Editing a minibinder against VP5

A tryptophan on a helix is the landmark of this site on VP5, a protein from an unclassified member of the Microviridae. Around it lie charged and hydrophobic side chains, and a nearby strand offers backbone hydrogen bonds. We follow a 72-residue minibinder through rounds of edits, each compared with the best design so far, called the baseline. The structures are computer models, and every effect on binding is predicted from them rather than measured.

The target sequence is: MTLEIYAIKDELAGTFGNLMIMNPKVVQRTFKWLTAETEKADCDDKRIYKMGIYDNETGQIQSQTPELVYNMEQEKKAMEEK

The starting binder is: QLPEVVEPNAASAMELRSSDPGVRRFFVPARFKDGSHYLVKGKEENGKFSVEKILEPLDNPDDVVFSFPRLN

Predicted complex (target, then binder):
Amino acid sequence: MTLEIYAIKDELAGTFGNLMIMNPKVVQRTFKWLTAETEKADCDDKRIYKMGIYDNETGQIQSQTPELVYNMEQEKKAMEEK
Amino acid sequence: QLPEVVEPNAASAMELRSSDPGVRRFFVPARFKDGSHYLVKGKEENGKFSVEKILEPLDNPDDVVFSFPRLN
């Protein structure tokens, strides 16, 4: 199947962290859990980008220009305001 | 009462920042004694792993794979 590749970018430092590979159907809820379980200070300036796809049957990896898909800083603030 | 974990999938773990000295925390897929898989928040202290929170059931242990450990 085609899996999706993500990385968290520290926007203050301008650097991407380690790659994460996920089944598309769990992506959004995994980011919500990660954000909920991460301290607010560690969510500041953090955004998650889609980096590409990985086909686990063919072994093919296709990169893409990083695409913003989840804002950890913004979502953490929203969780704490409730 | 957290269920008994058999083994975290350390190759798929994402380390979280921990403010507790000597305690490392992880967001990690884990296999439980009954054969079920969950995404968990776990901790490691003195070389021993324990589950702090069960987050999400996983149908397939490969549904979430973080990169190899931050280290080699």

At the start, the binder's strands lay F27 and L55 against the target's W33, while the binder's K41 and K53 form salt bridges with the target's E37. A binder loop carrying D63, V65 and F66 runs beside the target's M20, I21 and N23.

Does predicted binding rise after D63L? No, it falls. The binder's loop aspartate rests against the target's N23, making a backbone-to-backbone hydrogen bond and a further hydrogen bond with it. The leucine variant cannot be placed reliably on the target, so its contacts are unknown, but a purely hydrocarbon side chain seems a poor partner for asparagine.

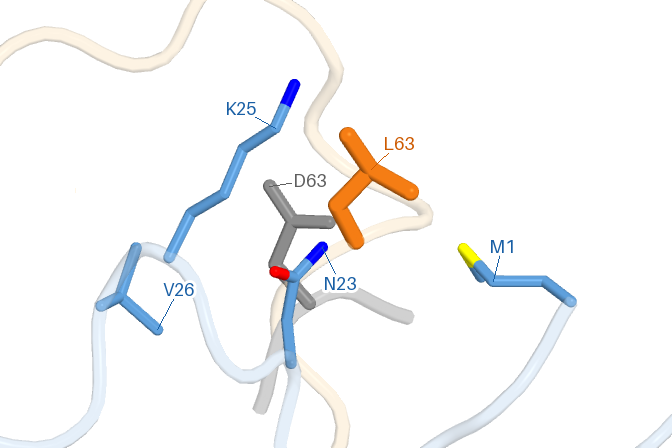
D63L is shown with the old side chain in gray, the new one in orange and the target's N23, K25 and V26 in blue. These views use one predicted model apiece and draw its polar contacts as dashes; the text goes by what most predictions agree on, which may be fewer bonds.

Does F66V make a better or a worse binder? A worse one, by prediction. In the baseline, this loop phenylalanine leans on the target's M20. The variant yields no trustworthy pose, though methionine packs well against aromatic rings and valine may be too short to take the ring's place.

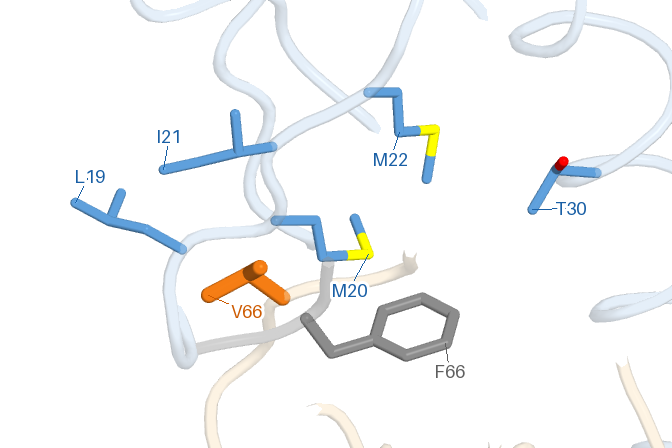
F66V, laid onto the earlier design's pose, appears beside the target's M20, M22 and T30.

Should the combination of R17Q, F27Y and F66I count as a gain in binding? No, it is predicted to lose binding. The binder's R17 forms a salt bridge from a loop to the target's D42, its F27 touches the target's W33 and L34, and its F66 meets the target's M20. The edits remove a charge, add a hydroxyl and drop a ring, and without a dependable model of the complex, none can be singled out.

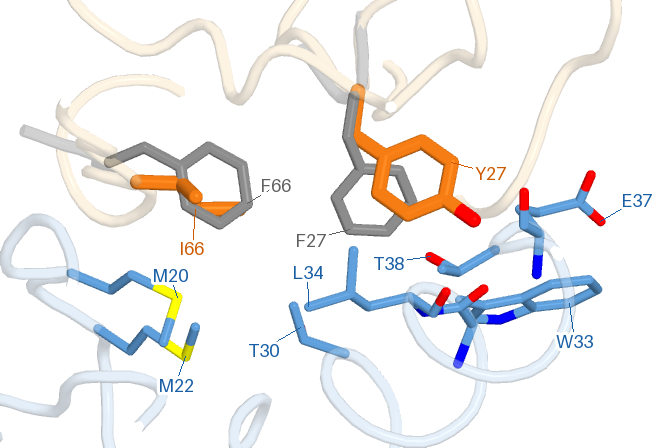
F27Y and F66I are laid onto the earlier design's pose, near the target's M20, W33 and L34.

Does binding rise after F27S and L39I? No, computed binding falls. Both are strand positions, with F27 covering the target's W33 and L34, and L39 just grazing the target's T30. A small polar serine plausibly suits that patch poorly, but the variant's placement is uncertain and the isoleucine could contribute too.

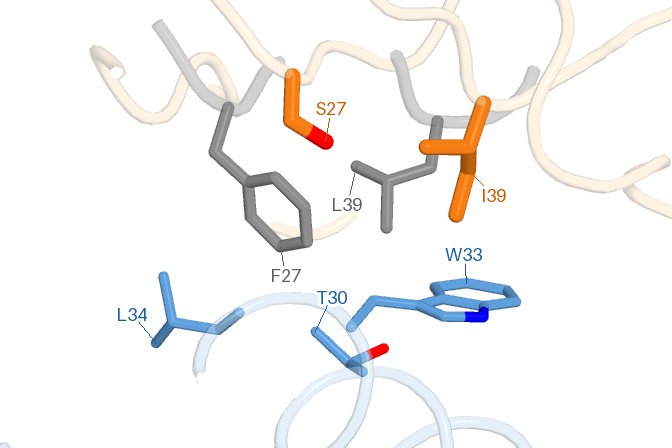
F27S and L39I are shown with the target's T30, W33 and L34.

Is the binder better or worse with P69Q? It is predicted to be far better, and it becomes the baseline. The loop proline has no consistent contact with the target, whereas glutamine settles against the target's N18 and hydrogen bonds to its backbone. The binder's S67 also gains a backbone hydrogen bond to that asparagine, and its R17 adds a salt bridge to the target's E39, although its M14 leaves the target's M20. Glutamine supplies hydrogen-bonding groups that proline lacks, and removing the ring may also let the loop fit more closely.

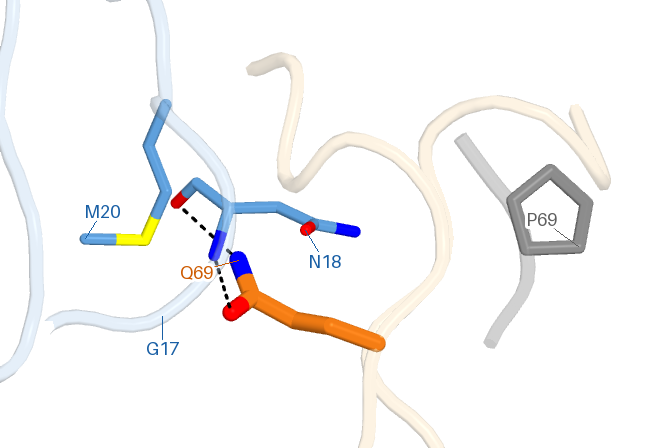
P69Q appears near the target's G17, N18 and M20, with the old binder laid onto the new pose.

Is L39G a gain-of-binding edit? No, the predicted loss is large. This strand leucine only brushes the target's T30, so its interface contact does not explain the result, and the variant has no reliable pose. One possibility is that glycine, flexible and without a side chain, destabilizes the binder's own sheet.

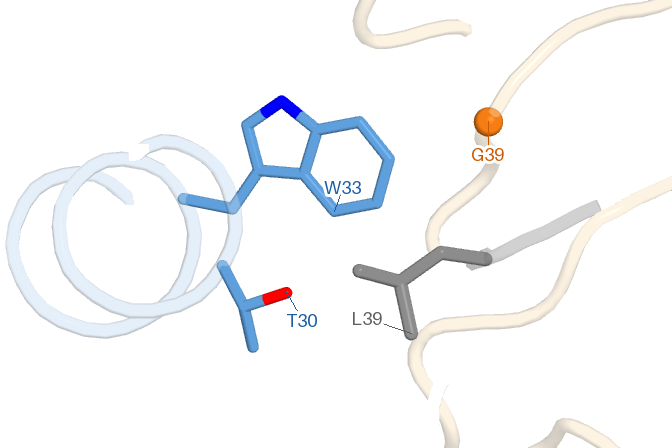
L39G is shown beside the target's T30 and W33.

Does binding go up after F27I, L55I and V65I? Yes, modelled binding rises, and all three edits enter the baseline. On the binder's strands, I27 keeps the target's L34 but gives up W33, while I55 keeps the target's W33 but gives up E37. In the loop, I65 retains valine's backbone hydrogen bond with the target's I21 and now also packs against that residue. The binder's L71 meanwhile trades the target's T38 for M72. The added hydrophobic contact at I21 could help, but this round cannot divide the credit.

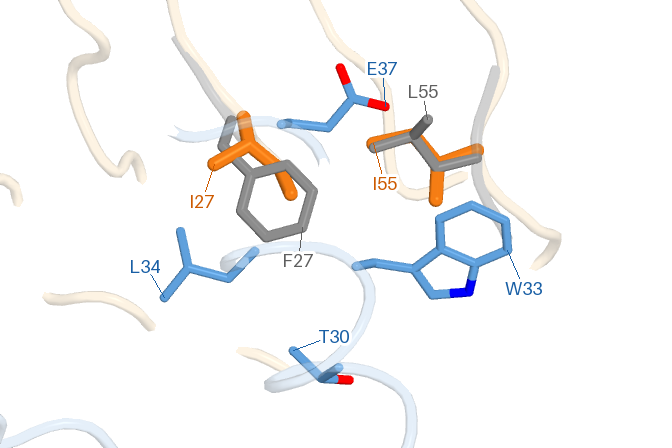
F27I and L55I appear with the target's W33, L34 and E37.

Does E56Q leave us with a better or a worse binder? Neither, as predicted binding stays comparable, and the baseline keeps its glutamate. That strand residue forms a salt bridge with the target's R29 and a hydrogen bond to its W33. Glutamine instead hydrogen bonds to the target's R29 and T30. The exchange appears roughly even, suggesting that the charge is dispensable here.

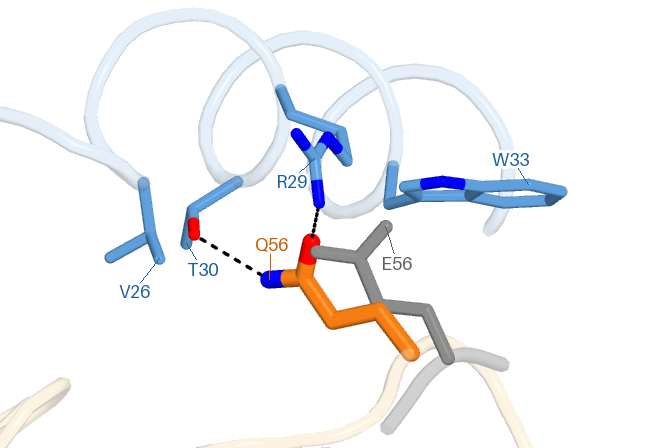
E56Q is shown among the target's R29, T30 and W33.

Should M14L be considered a gain? No, it is expected to lose binding. Both side chains reach from a binder loop to the target's L34, so the local contact says little, although the binder's L71 loses touch with the target's M72. Branched leucine may fit less easily than flexible methionine.

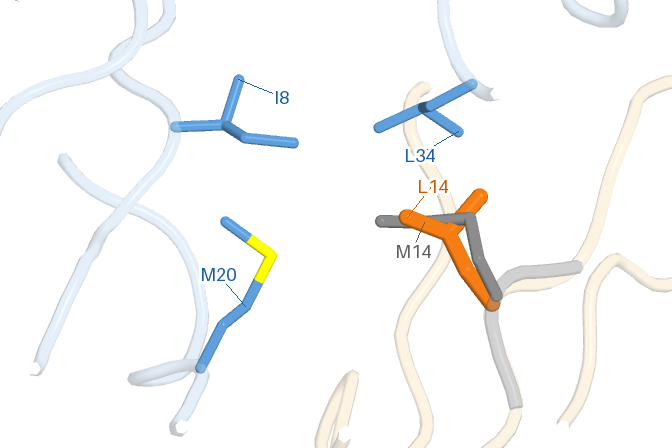
M14L appears near the target's I8, M20 and L34.

Does binding rise with E56Q, D63S and Q69H together? No, it falls sharply in the prediction. The binder's Q56 is left with a hydrogen bond to the target's T30, and its S63 retains only the backbone pairing with the target's N23. Its H69 lies against the target's N18 and M20 but lacks glutamine's hydrogen bond to the N18 backbone. Thinning the polar contacts in several places at once may be what costs so much.

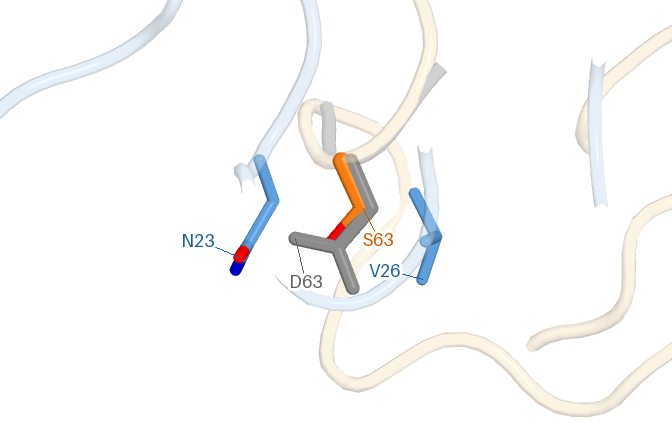
D63S is shown with the target's N23 and V26.

Do I55L and E56Q make the binder better or worse? Better, by prediction, and both are carried into the baseline. The restored leucine still touches the target's W33, regains E37 and adds a backbone hydrogen bond to the tryptophan. The binder's Q56 gives up glutamate's salt bridge and hydrogen bond to lie against the target's R29 and W33. The binder's I27 and K41 also close onto the target's E37, and its K53 onto W33. Since E56Q alone is neutral, the gain probably comes from the leucine or from the pair acting together.

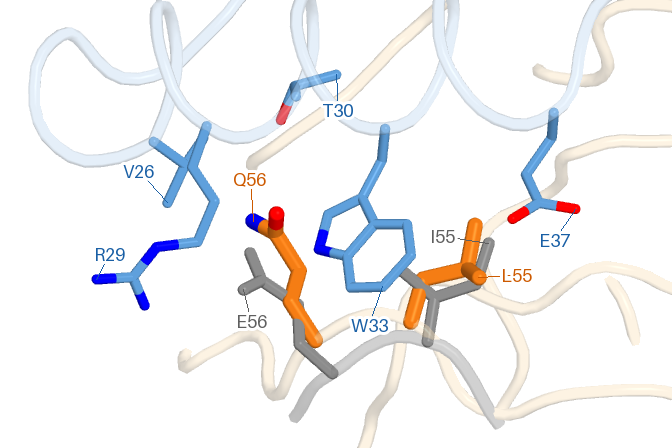
I55L and E56Q appear beside the target's R29, W33 and E37.

Is the variant with L39M, L55M and D59E a gain in binding? No, it shows a computed loss. The binder's M39 reaches the target's T30 and W33, and its M55 preserves leucine's contacts. However, the loop salt bridge from D59 to the target's K25 fades to a glancing touch with glutamate, and the binder's Q56 leaves W33 while gaining a hydrogen bond to the target's R29. The losses may outweigh the added packing, though no edit is isolated.

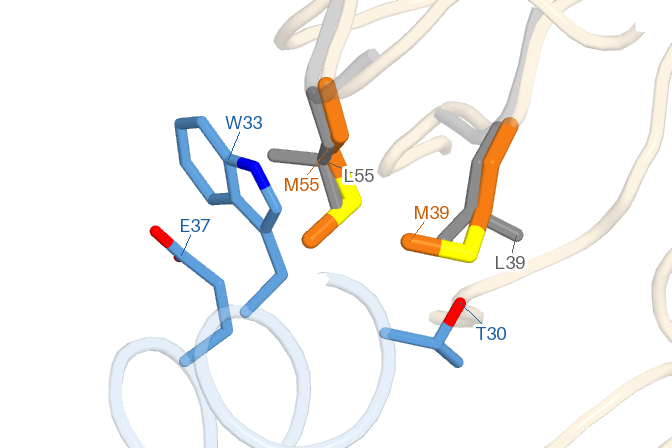
L39M and L55M are shown with the target's T30, W33 and E37.

Does binding increase after L16F and N72Y? No, it is predicted to decrease. In one binder loop, F16 presses on the target's L34 and T38, where leucine only skims E37 and T38. At the binder's end, Y72 nearly loses asparagine's contact with the target's D42. The binder's F66 gains the target's L34, but its R17 loses the salt bridge to the target's E39. Here too, extra hydrophobic contact may not repay lost polar contacts.

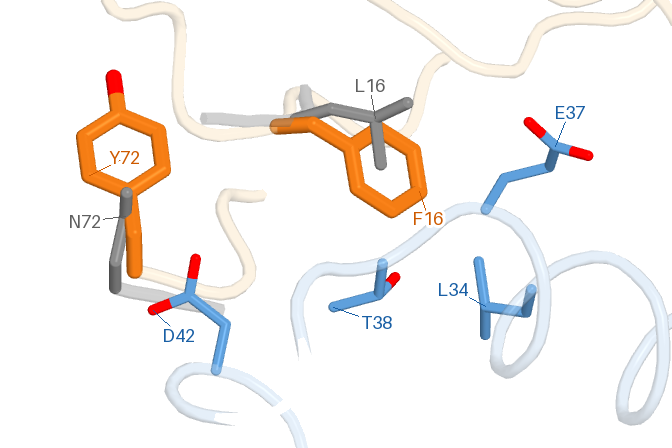
L16F and N72Y appear near the target's L34, T38 and D42.

Do I27H, L58E and D59S give a better or a worse binder? A far worse one, in the prediction. In the baseline, I27 sits against the target's L34 and E37, loop residue L58 grazes the target's V26, and D59 pairs with the target's K25. No convincing pose emerges for the variant. Making hydrophobic positions polar and removing a salt-bridging charge could each do harm.

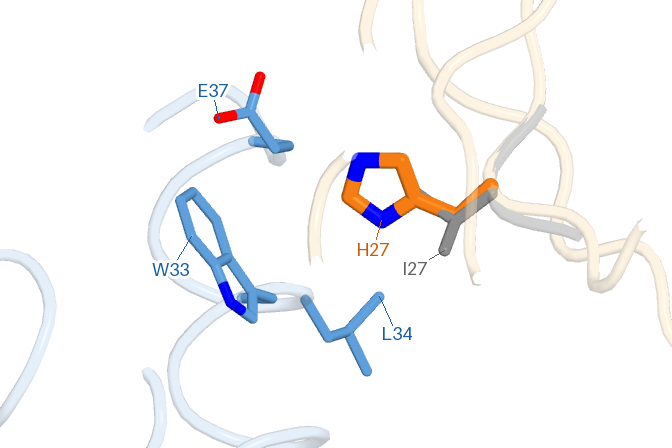
I27H, laid onto the earlier design's pose, is shown with the target's W33, L34 and E37.

Should R17Y with L71Y count as a gain-of-binding variant? No, it loses a great deal of predicted binding. The binder's Y71 keeps leucine's packing with the target's I8, T38 and M72, adds packing with D42 and K46, and swaps a backbone hydrogen bond to K46 for a bond to the D42 backbone. But its Y17 hardly reaches the target's E39 and D42, both of which form salt bridges with arginine. Losing that charge pairing is a plausible cause, although the two loop edits are not tested apart.

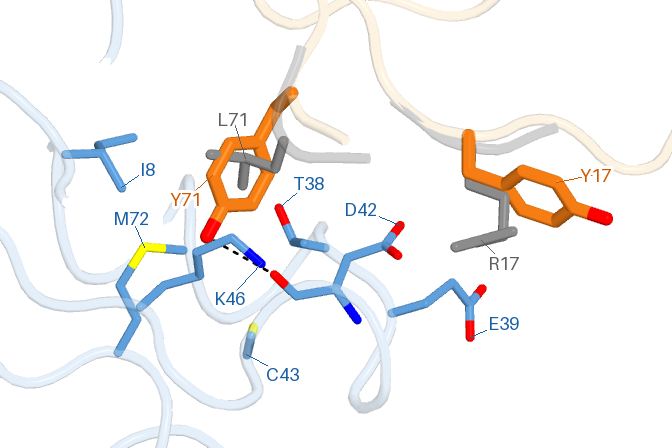
R17Y and L71Y appear among the target's T38, E39, D42 and K46.

Does binding rise after V64L? No, modelled binding falls. The longer loop side chain keeps the target's T30 and adds its M22. Yet the binder's I65 stops packing against the target's I21, and its N72 against the target's D42, which suggests that the extra bulk nudges the loop out of place.

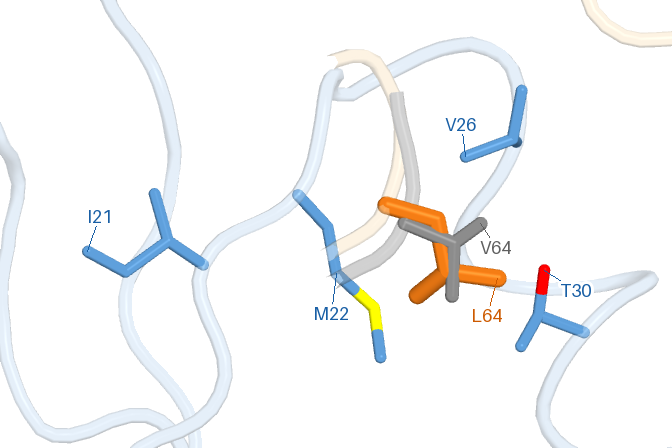
V64L is shown beside the target's I21, M22 and T30.

Is the binder better or worse with D63S and I65F? Neither, since predicted binding is comparable, and the baseline stands. Both loop positions keep their backbone hydrogen bonds, to the target's N23 and I21 respectively, while shedding their other contacts. Backbone pairing may therefore do much of the work here, with small polar serine tolerated at position 63 in a way that leucine, in the starting design, is not.

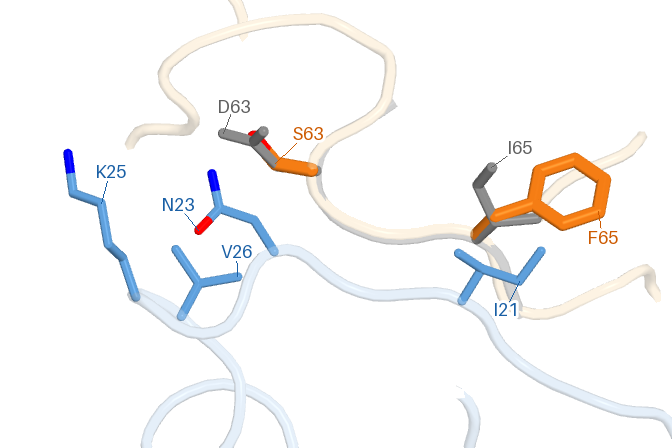
D63S and I65F appear with the target's I21, N23 and K25.

The best design overall is the baseline set by I55L and E56Q, and it is predicted to bind far better than the start. It carries F27I, E56Q, V65I and P69Q, with position 55 back at its original leucine.

Its sequence is: QLPEVVEPNAASAMELRSSDPGVRRFIVPARFKDGSHYLVKGKEENGKFSVEKILQPLDNPDDVIFSFQRLN

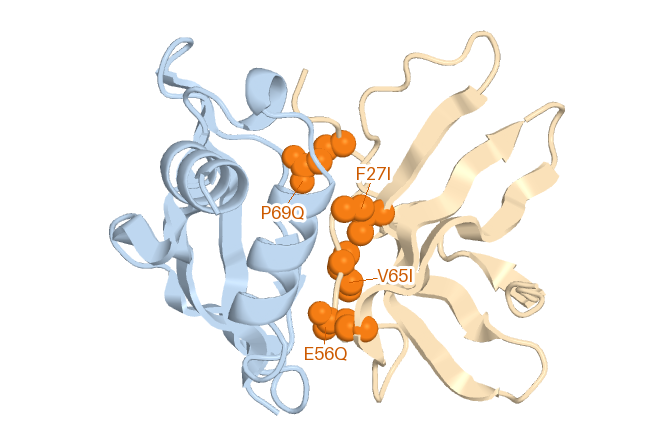
The final complex shows the target in pale blue and the binder in pale orange, with side chains that differ from the start as orange spheres.

Against the target's helix at W33, L34 and E37, the predictions favor hydrophobic binder residues such as I27, L55 and M14, with K41 and K53 pairing with the glutamate. Neutral glutamine serves at binder position 56 alongside L55. At the edges, the favored designs keep R17 facing the target's E39 and D42, and D59 facing the target's K25.

Along the target's stretch from N18 to N23, the predictions favor a loop that pairs backbone to backbone through binder positions 63 and 65, with a small polar residue at 63, compact valine at 64 and phenylalanine at 66. The clearest single gain is glutamine at 69, bonded to the backbone of the target's N18. The predictions argue against glycine at binder position 39, against combinations that put a polar group at 27, and against added bulk that wins new contacts at the expense of existing salt bridges or loop packing.